# Substitution Workshop: An Antibody Fv Against a DED Domain-Containing Protein

The target is a DED domain-containing protein from *Didymodactylos carnosus*: MANINFKLRALLLDIENQLSDSNITDLCFLLGDDVPRRVLDACKKDQSMREVWETLFSCRKITPDNVTYLIERFEQINRMDLAARLRQFCHIPFSSTVSTVPTRTPSSPARATTTNELFYQRNPPNSS

The starting antibody, VH then VL, each chain numbered from its own first residue: VH: EVKLQESGPSLVKPSQTLSLTCSVTGDSVASGDWSWIRQFPGNRLEYMGFVFYDILNFYNPSLKSRISITRDTSKNQYYLDLNSVTTEDTAVYYCANDDDNYWGQGTTVTVSS VL: DIELTQSPATLSVTPGNSVSISCRASQSATDSDGDENLFWYQQKSHESPRLLIKYASELVSGIPSRFSGSGSGTDFTLSINSVETEDLAVYFCQQNGINSVTFGGGTKLEIK

Folding the sequences together gives this model.
Amino acid sequence: MANINFKLRALLLDIENQLSDSNITDLCFLLGDDVPRRVLDACKKDQSMREVWETLFSCRKITPDNVTYLIERFEQINRMDLAARLRQFCHIPFSSTVSTVPTRTPSSPARATTTNELFYQRNPPNSS
Amino acid sequence: EVKLQESGPSLVKPSQTLSLTCSVTGDSVASGDWSWIRQFPGNRLEYMGFVFYDILNFYNPSLKSRISITRDTSKNQYYLDLNSVTTEDTAVYYCANDDDNYWGQGTTVTVSS
Amino acid sequence: DIELTQSPATLSVTPGNSVSISCRASQSATDSDGDENLFWYQQKSHESPRLLIKYASELVSGIPSRFSGSGSGTDFTLSINSVETEDLAVYFCQQNGINSVTFGGGTKLEIK
């Protein structure tokens, strides 16, 4: 039903509803090197991050396995609460033995965590 | 083996709140992805929403103003509340674990005067 | 929201023959990773739905190999090669969009 890619998108929409107008303006400033100006201008005008999120997905700045790019930006605008939600999302394990999520193209490096943020392994769900 | 079982009233009057319980065994509702889906007469399926760990609730936009999904980790249950029901809400209601596609057996709810 | 249109609504087949069920999306079901977010379910009478096919073409473990999926973008097909009497069911496609999960209207497979 809802896969991990959908869950990340749904989380970003929910986070967007918790952003103030000043949060959006500050994020657009921090994203200026990675998101086209036309997209950022529309974001500020419409107070909607949706095209920004899609841009970040398309250029692989964010993936279900790695949202560190966003975590850092939320920390920079003092939204530690939102950074923590994203950090928690990345620590949710998907079972590698029963995972059916397609492998991504190698154009986005697989992220091993370079800090103490690790994928937590869970036992695969079983029929017992 | 994860097992899910729906429970609640089979008859609800219009304008009331429909409240259903999903009882889960074999996994914890505190972790994972726990959803509600309904099936109308004539087979049409509608995804209603989910709770995902303690970080995300998602609701179908068509239901957003009326739906709430909550859980009680001490009872290992999660719940559907659908406010202001009409006869259009008559359906079979399923709870499901989205991670491994486990479904309950479904419970029929009729909304009628 | 992405609307899914299944055709035909009802399909009758003699055991041993093959069938195809169509699912068309109002918008592309391809995500930014290139994955087809289209899924197929089987629902037998008095049962809950069962997942058959993931990501348009990936067969779920334990599902018979006579089931297969194909397609991309907006046009998807579930194929059942050499239909068996146990395949009597309603079949649904399902997609994941940015802010929606939607199902097709279903295709009833009847056995002659």

Every structure and every ranking below comes from computation; nothing here was measured.

## VH F52→E with VL G97→L

What happens when CDR-H2 takes a glutamate at F52 and CDR-L3 takes a leucine at G97?

Prediction: this candidate is expected to hurt binding badly, so the starting design remains the parent sequence, meaning the best design so far. In the parent, VH F52 packs against the target's K7, F89 and I92, while VL G97 only grazes F6. The variant yields no pose reliable enough to read contacts from. A likely reason is that a charged side chain is a poor replacement for an aromatic one beside F89 and I92, though the leucine could contribute.

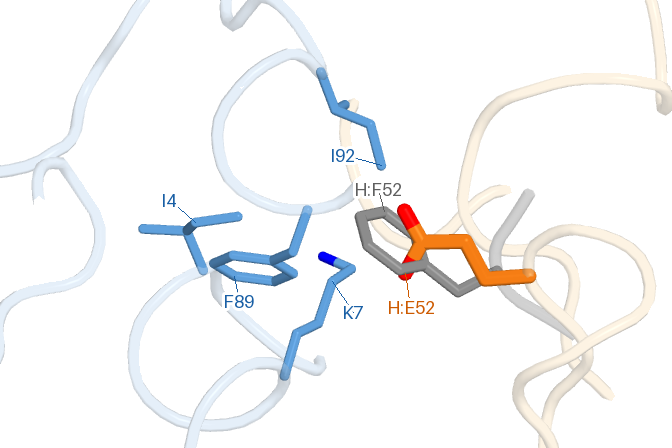
VH F52→E near the target's I4, K7, F89 and I92, with the variant laid onto the earlier design's pose; old side chain gray, new one orange, target residues blue. The close-ups each come from a single predicted structure, whose polar contacts are dashed; only those that persist from model to model count as bonds in the text.

## VH S35→E with VH F52→T

Can CDR-H1 carry a glutamate at S35 while CDR-H2 carries a small threonine at F52?

Prediction: far weaker binding than the parent sequence, which stays in place. VH S35 makes only slight contact with the target's M1, whereas F52 holds K7, F89 and I92. Again the model gives no dependable pose. Threonine is probably too small to replace the phenylalanine's hydrophobic surface, but the pair doesn't show how much the buried charge at 35 matters.

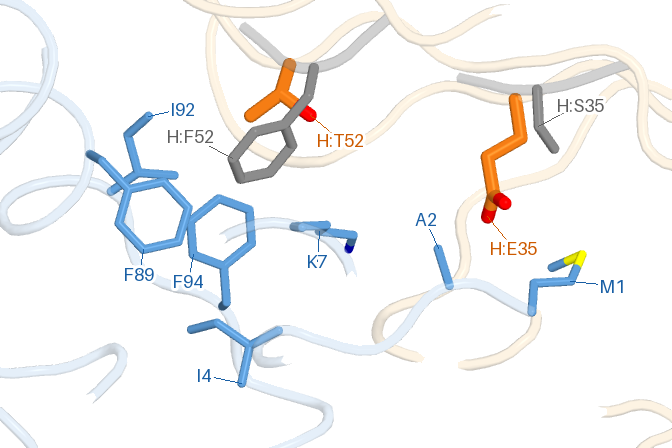
VH F52→T and S35→E, with the target's M1, A2, I4, K7, F89, I92 and F94.

## VH L56→Y with VL N99→Y

Do two tyrosines, one in CDR-H2 and one in CDR-L3, suit this surface?

Prediction: this candidate outperforms the parent by a large margin in silico, and both substitutions carry forward. VH L56 packed on the target's K7, A10 and L11; Y56 packs on A10, L11 and D14 and hydrogen-bonds to the backbone of K7. VL N99 had only brushed F6 and L13; Y99 packs on R9, L13, R50, W53 and E54, with a hydrogen bond to E54. Tyrosine plausibly fits because it offers both an aromatic ring and a polar hydroxyl. The two gains can't be separated.

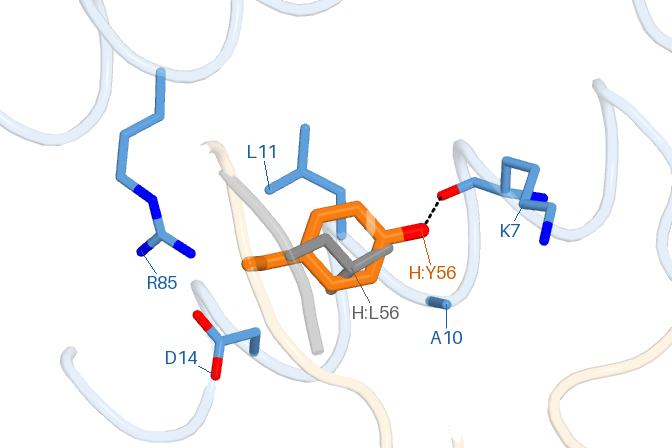
VH L56→Y with the target's K7, A10, L11, D14 and R85.

## VH D54→A with VL S100→I

Is it useful to trim a charge in CDR-H2 and add a greasy side chain in CDR-L3?

Prediction: weaker binding, so the parent sequence is unchanged. VH position 54 barely meets the target's Q88 with either residue. VL I100 does gain packing on F6, but the pose shifts: VL S32 loses hydrogen bonds to R9 and E54, and VL Y99 loses its packing on R9. The extra hydrophobic contact apparently doesn't repay those losses.

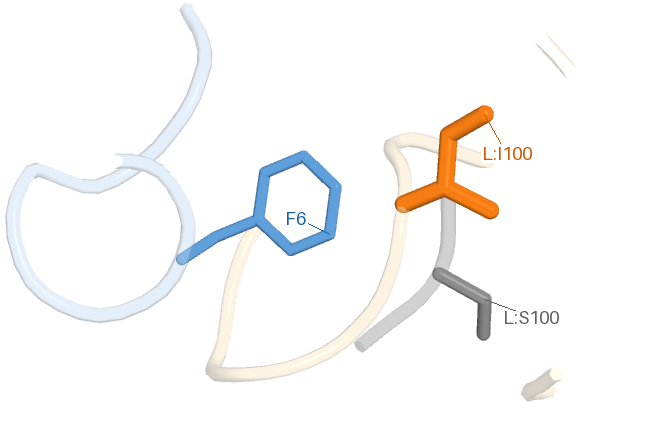
VL S100→I beside the target's F6.

## VL K54→D with VL N96→T

What if a framework lysine becomes an aspartate while a CDR-L3 asparagine becomes a threonine?

Prediction: the pair is expected to help, and both substitutions join the parent sequence. VL position 54 has no steady target contact before or after. T96 keeps the hydrogen bond that N96 made to the target's N3 and adds packing on F6, perhaps because threonine carries a methyl group as well as a hydroxyl. The charge change at 54 may also matter, but no contact shows how.

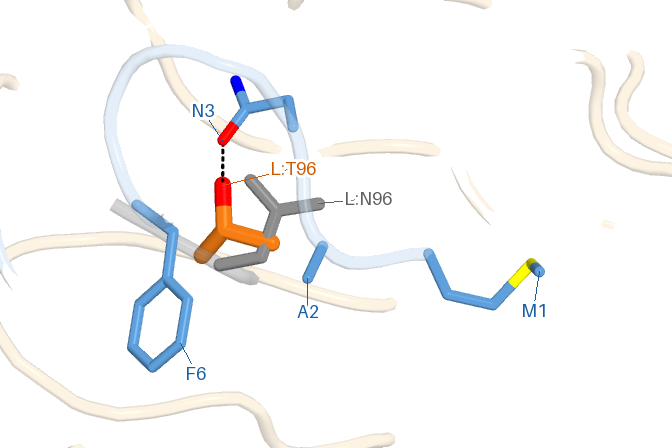
VL N96→T with the target's M1, A2, N3 and F6, the old binder laid onto the new pose.

## VH D99→E with VL I98→G

Does a longer acid in CDR-H3 work alongside a glycine in CDR-L3?

Prediction: this candidate outperforms the parent in silico, and both substitutions are kept. VH D99 packed on the target's S95 and hydrogen-bonded to its backbone; E99 packs on F94 instead. VL I98 had no steady contact in the parent, and G98 barely reaches R50. Elsewhere VL E58 gains packing on R104, and VL T96 on N3. These modest exchanges don't clearly explain the gain.

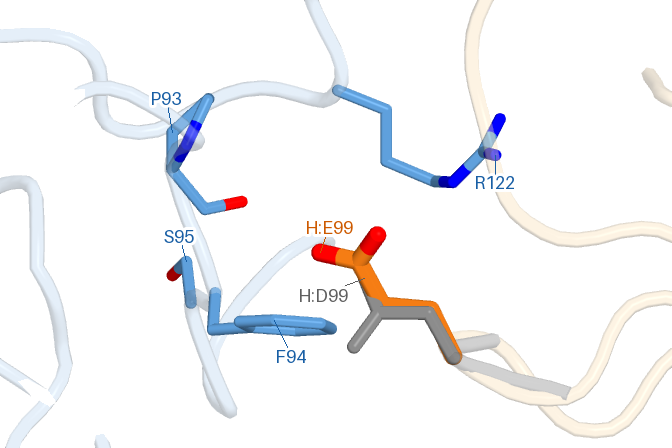
VH D99→E with the target's P93, F94, S95 and R122, the old binder laid onto the new pose.

## VH S31→V with VH F52→P

Could a valine in CDR-H1 and a proline at F52 serve the heavy chain?

Prediction: binding is modelled as far weaker, and the parent sequence stands. VH position 31 has no steady contact either way. F52, which now packs on the target's K7, F89, I92 and F94, gives way to a proline that holds none of them. VH D54 also loses its hydrogen bond to Q88. Loss of the aromatic surface is the likeliest cause.

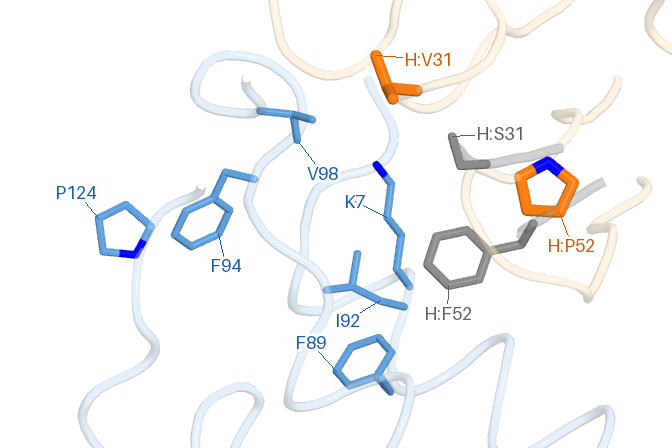
VH F52→P and S31→V, with the target's K7, F89, I92, F94, V98 and P124.

## VL D31→N with VL N37→E

In CDR-L1, does it matter if the acid at 31 is neutralized and one is introduced at 37?

Prediction: about level with the parent sequence, which is retained. VL D31 forms a salt bridge with the target's R9 and a hydrogen bond to N5; N31 barely touches either. E37 keeps the hydrogen bonds to N3 and N5 and adds packing on N5. Meanwhile VL D33 picks up a salt bridge with R9, so a nearby acid may compensate for the lost charge.

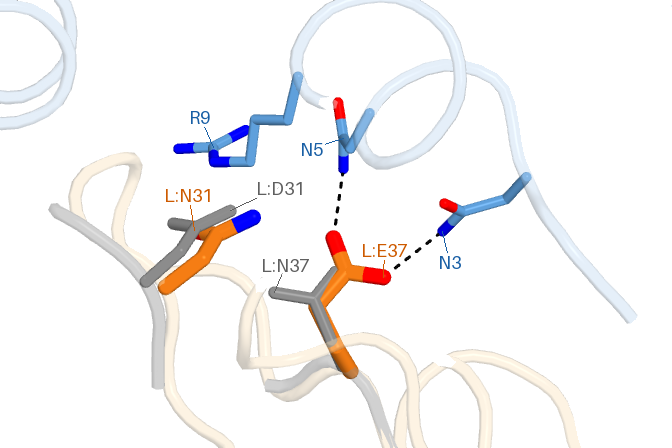
VL N37→E and D31→N with the target's N3, N5 and R9.

## VH D33→S with VL D31→N

Can each chain give up one CDR1 aspartate?

Prediction: no meaningful change in computed ranking, and the parent sequence stays. VH D33 makes a salt bridge with the target's K7, while S33 makes a hydrogen bond to it. VL N31 still packs on R9 but loses the salt bridge, along with the hydrogen bond to N5. The polar replacements may preserve enough of the interaction, though the contacts alone don't settle it.

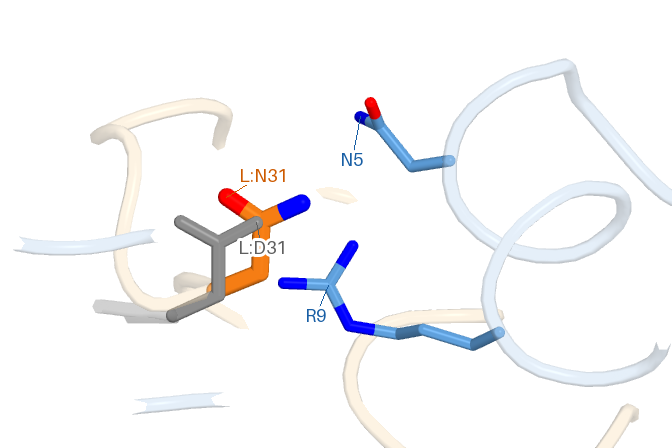
VL D31→N with the target's N5 and R9.

## VH D100→L with VL D54→K

What follows from a leucine in CDR-H3 and a return to lysine at VL 54?

Prediction: the pair is expected to hurt, so neither substitution is adopted. Neither position has steady target contact before or after, yet the model places the binder in a different pose. The contacts don't say which change is responsible.

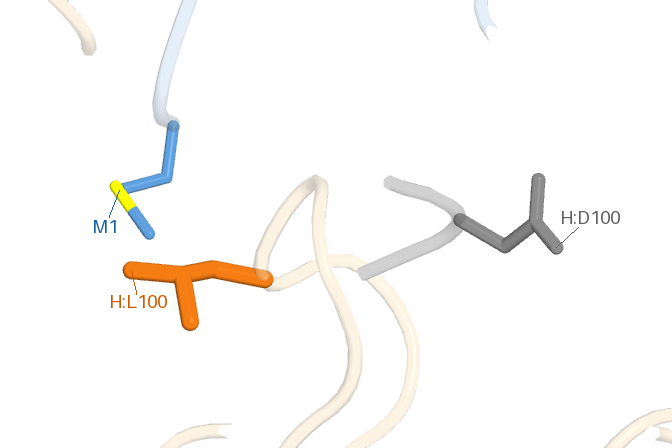
VH D100→L with the target's M1, the old binder laid onto the new pose.

## VL Y55→Q with VL V101→Y

Will glutamine replace a CDR-L2 tyrosine, and tyrosine a CDR-L3 valine?

Prediction: this candidate underperforms the parent in silico, and the parent is kept. VL Y55 hydrogen-bonds to the target's N3; Q55 has no steady contact. Y101 still packs on F6, as V101 did. The shifted pose also costs VH F50 its packing on A2 and VH Y56 its hydrogen bond to the backbone of L11. The lost N3 bond may contribute, but the larger side chain at 101 can't be excluded.

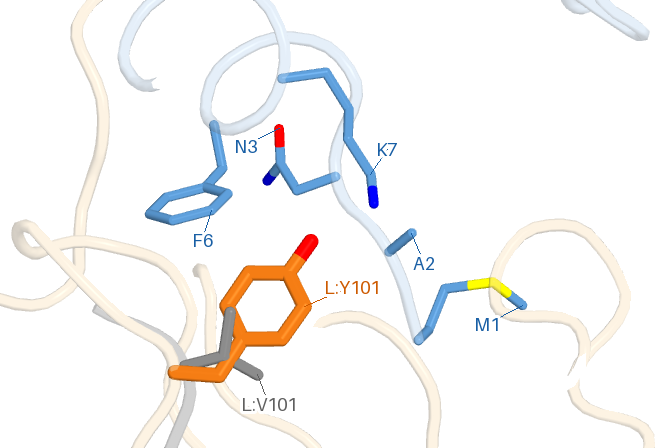
VL V101→Y with the target's M1, A2, N3, F6 and K7.

## VH I55→Y with VH E99→D

Does CDR-H2 gain from another tyrosine while CDR-H3 returns to its shorter acid?

Prediction: weaker binding, leaving the parent sequence as it was. VH I55 packs on the target's L11, Q88, F89 and I92; Y55 keeps only Q88 and I92, though the backbone hydrogen bond to R85 survives. D99 barely touches F94, on which E99 packs. Reduced hydrophobic contact is a reasonable explanation, with the two changes unresolved.

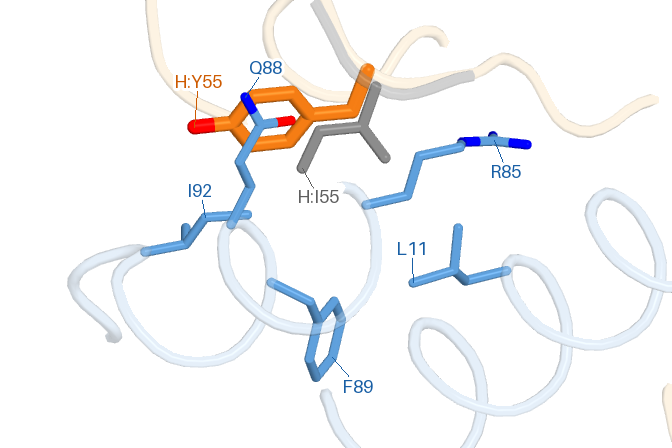
VH I55→Y with the target's L11, R85, Q88, F89 and I92.

## VH F52→W with VL S100→G

Can a larger aromatic take over at VH 52 while VL 100 loses its side chain?

Prediction: binding is expected to be far weaker, and the parent sequence holds. VH W52 packs on the target's I4, K7, F89 and I92, but gives up F94. Nearby, VH I55 loses its backbone hydrogen bond to R85, and VH Y56 loses both its bond to the backbone of L11 and its packing on D14. VL position 100 barely touches F6 either way. The tryptophan's extra bulk may disturb its neighbors, since hydrophobic character alone is not lacking.

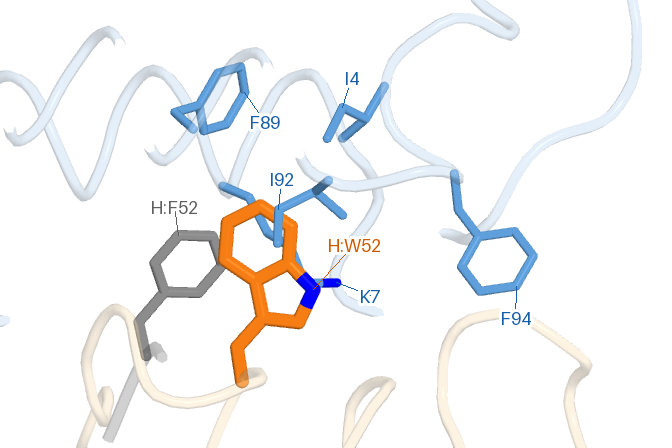
VH F52→W with the target's I4, K7, F89, I92 and F94.

## VH D27→H with VH N97→Q

Do a histidine in CDR-H1 and a longer amide in CDR-H3 change anything?

Prediction: roughly equal to the parent sequence, which remains. VH D27 has no steady contact, and H27 only grazes the target's S128. Both N97 and Q97 barely touch M1. Such marginal positions plausibly have little influence.

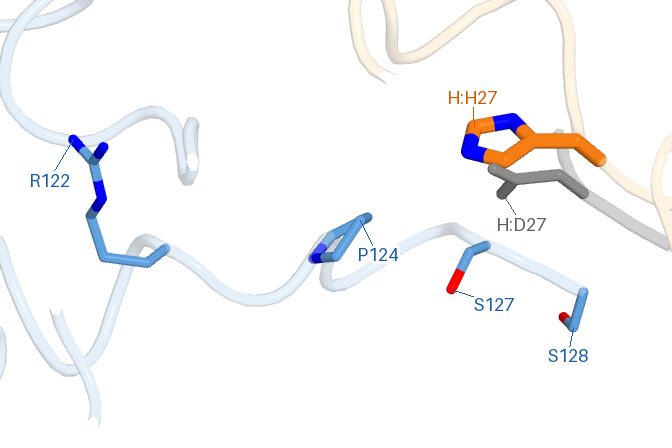
VH D27→H with the target's R122, P124, S127 and S128.

## VL S32→G with VL S100→Y

What does the light chain do with a glycine in CDR-L1 and a tyrosine in CDR-L3?

Prediction: the pair is predicted to weaken binding, and the parent sequence is retained. VL S32 hydrogen-bonds to the target's E54, both side chain and backbone, and packs on E54, F57 and S58. Glycine has no side chain to do this and leaves only faint contacts. Y100 barely touches F6 and R50, so it offers little visible compensation.

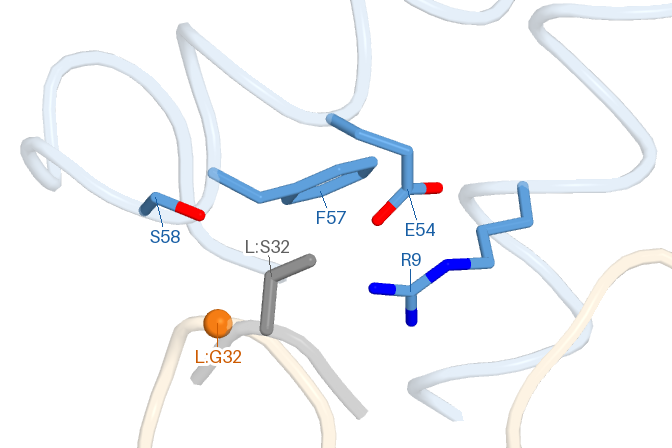
VL S32→G with the target's R9, E54, F57 and S58.

## The final design

The best design carries VH L56→Y and D99→E, with VL K54→D, N96→T, I98→G and N99→Y. It is predicted to bind far better than the start: VH: EVKLQESGPSLVKPSQTLSLTCSVTGDSVASGDWSWIRQFPGNRLEYMGFVFYDIYNFYNPSLKSRISITRDTSKNQYYLDLNSVTTEDTAVYYCANDEDNYWGQGTTVTVSS VL: DIELTQSPATLSVTPGNSVSISCRASQSATDSDGDENLFWYQQKSHESPRLLIDYASELVSGIPSRFSGSGSGTDFTLSINSVETEDLAVYFCQQTGGYSVTFGGGTKLEIK

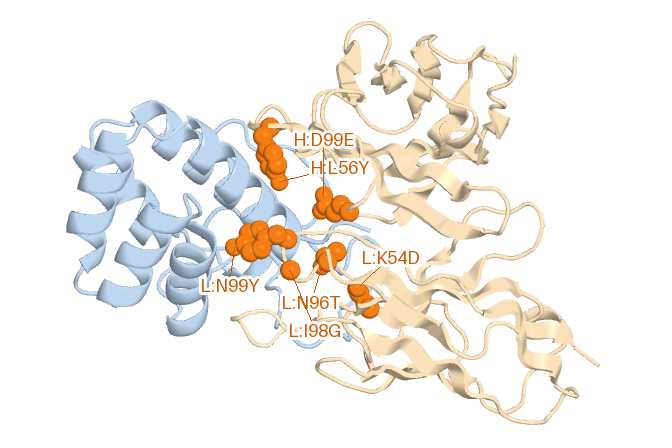
The whole final complex, target pale blue and binder pale orange, with side chains that differ from the start as orange spheres.

## What this target wants from a binder

The predictions favor an aromatic and hydrophobic CDR-H2. VH F52 sits against the target's K7, F89, I92 and F94, and glutamate, threonine, proline and tryptophan there all rank far worse, though each came with a second change. Phenylalanine seems to suit both the chemistry and the size. VH I55 is best left as a compact hydrophobic residue, on the evidence of one paired trial.

Tyrosines at VH 56 and VL 99 are favored as a pair, combining packing with hydrogen bonds around K7, L11 and E54. Small polar side chains suit VL 32, facing E54, and VL 96, between N3 and F6. VL Y55, which bonds to N3, is also worth keeping. None of these effects was isolated.

Acids at VH 33 and VL 31 pair with K7 and R9, but polar substitutes appear tolerated in the combinations tried. At VL 100, isoleucine, tyrosine and glycine all appear in weaker candidates, so serine is the cautious choice.

Avoid putting charge or a small side chain at VH 52, and don't assume that added hydrophobic contact pays for lost hydrogen bonds. Be careful, too, with positions that lack contacts: changing VH D100 and VL D54 together is expected to hurt, for reasons the interface doesn't reveal.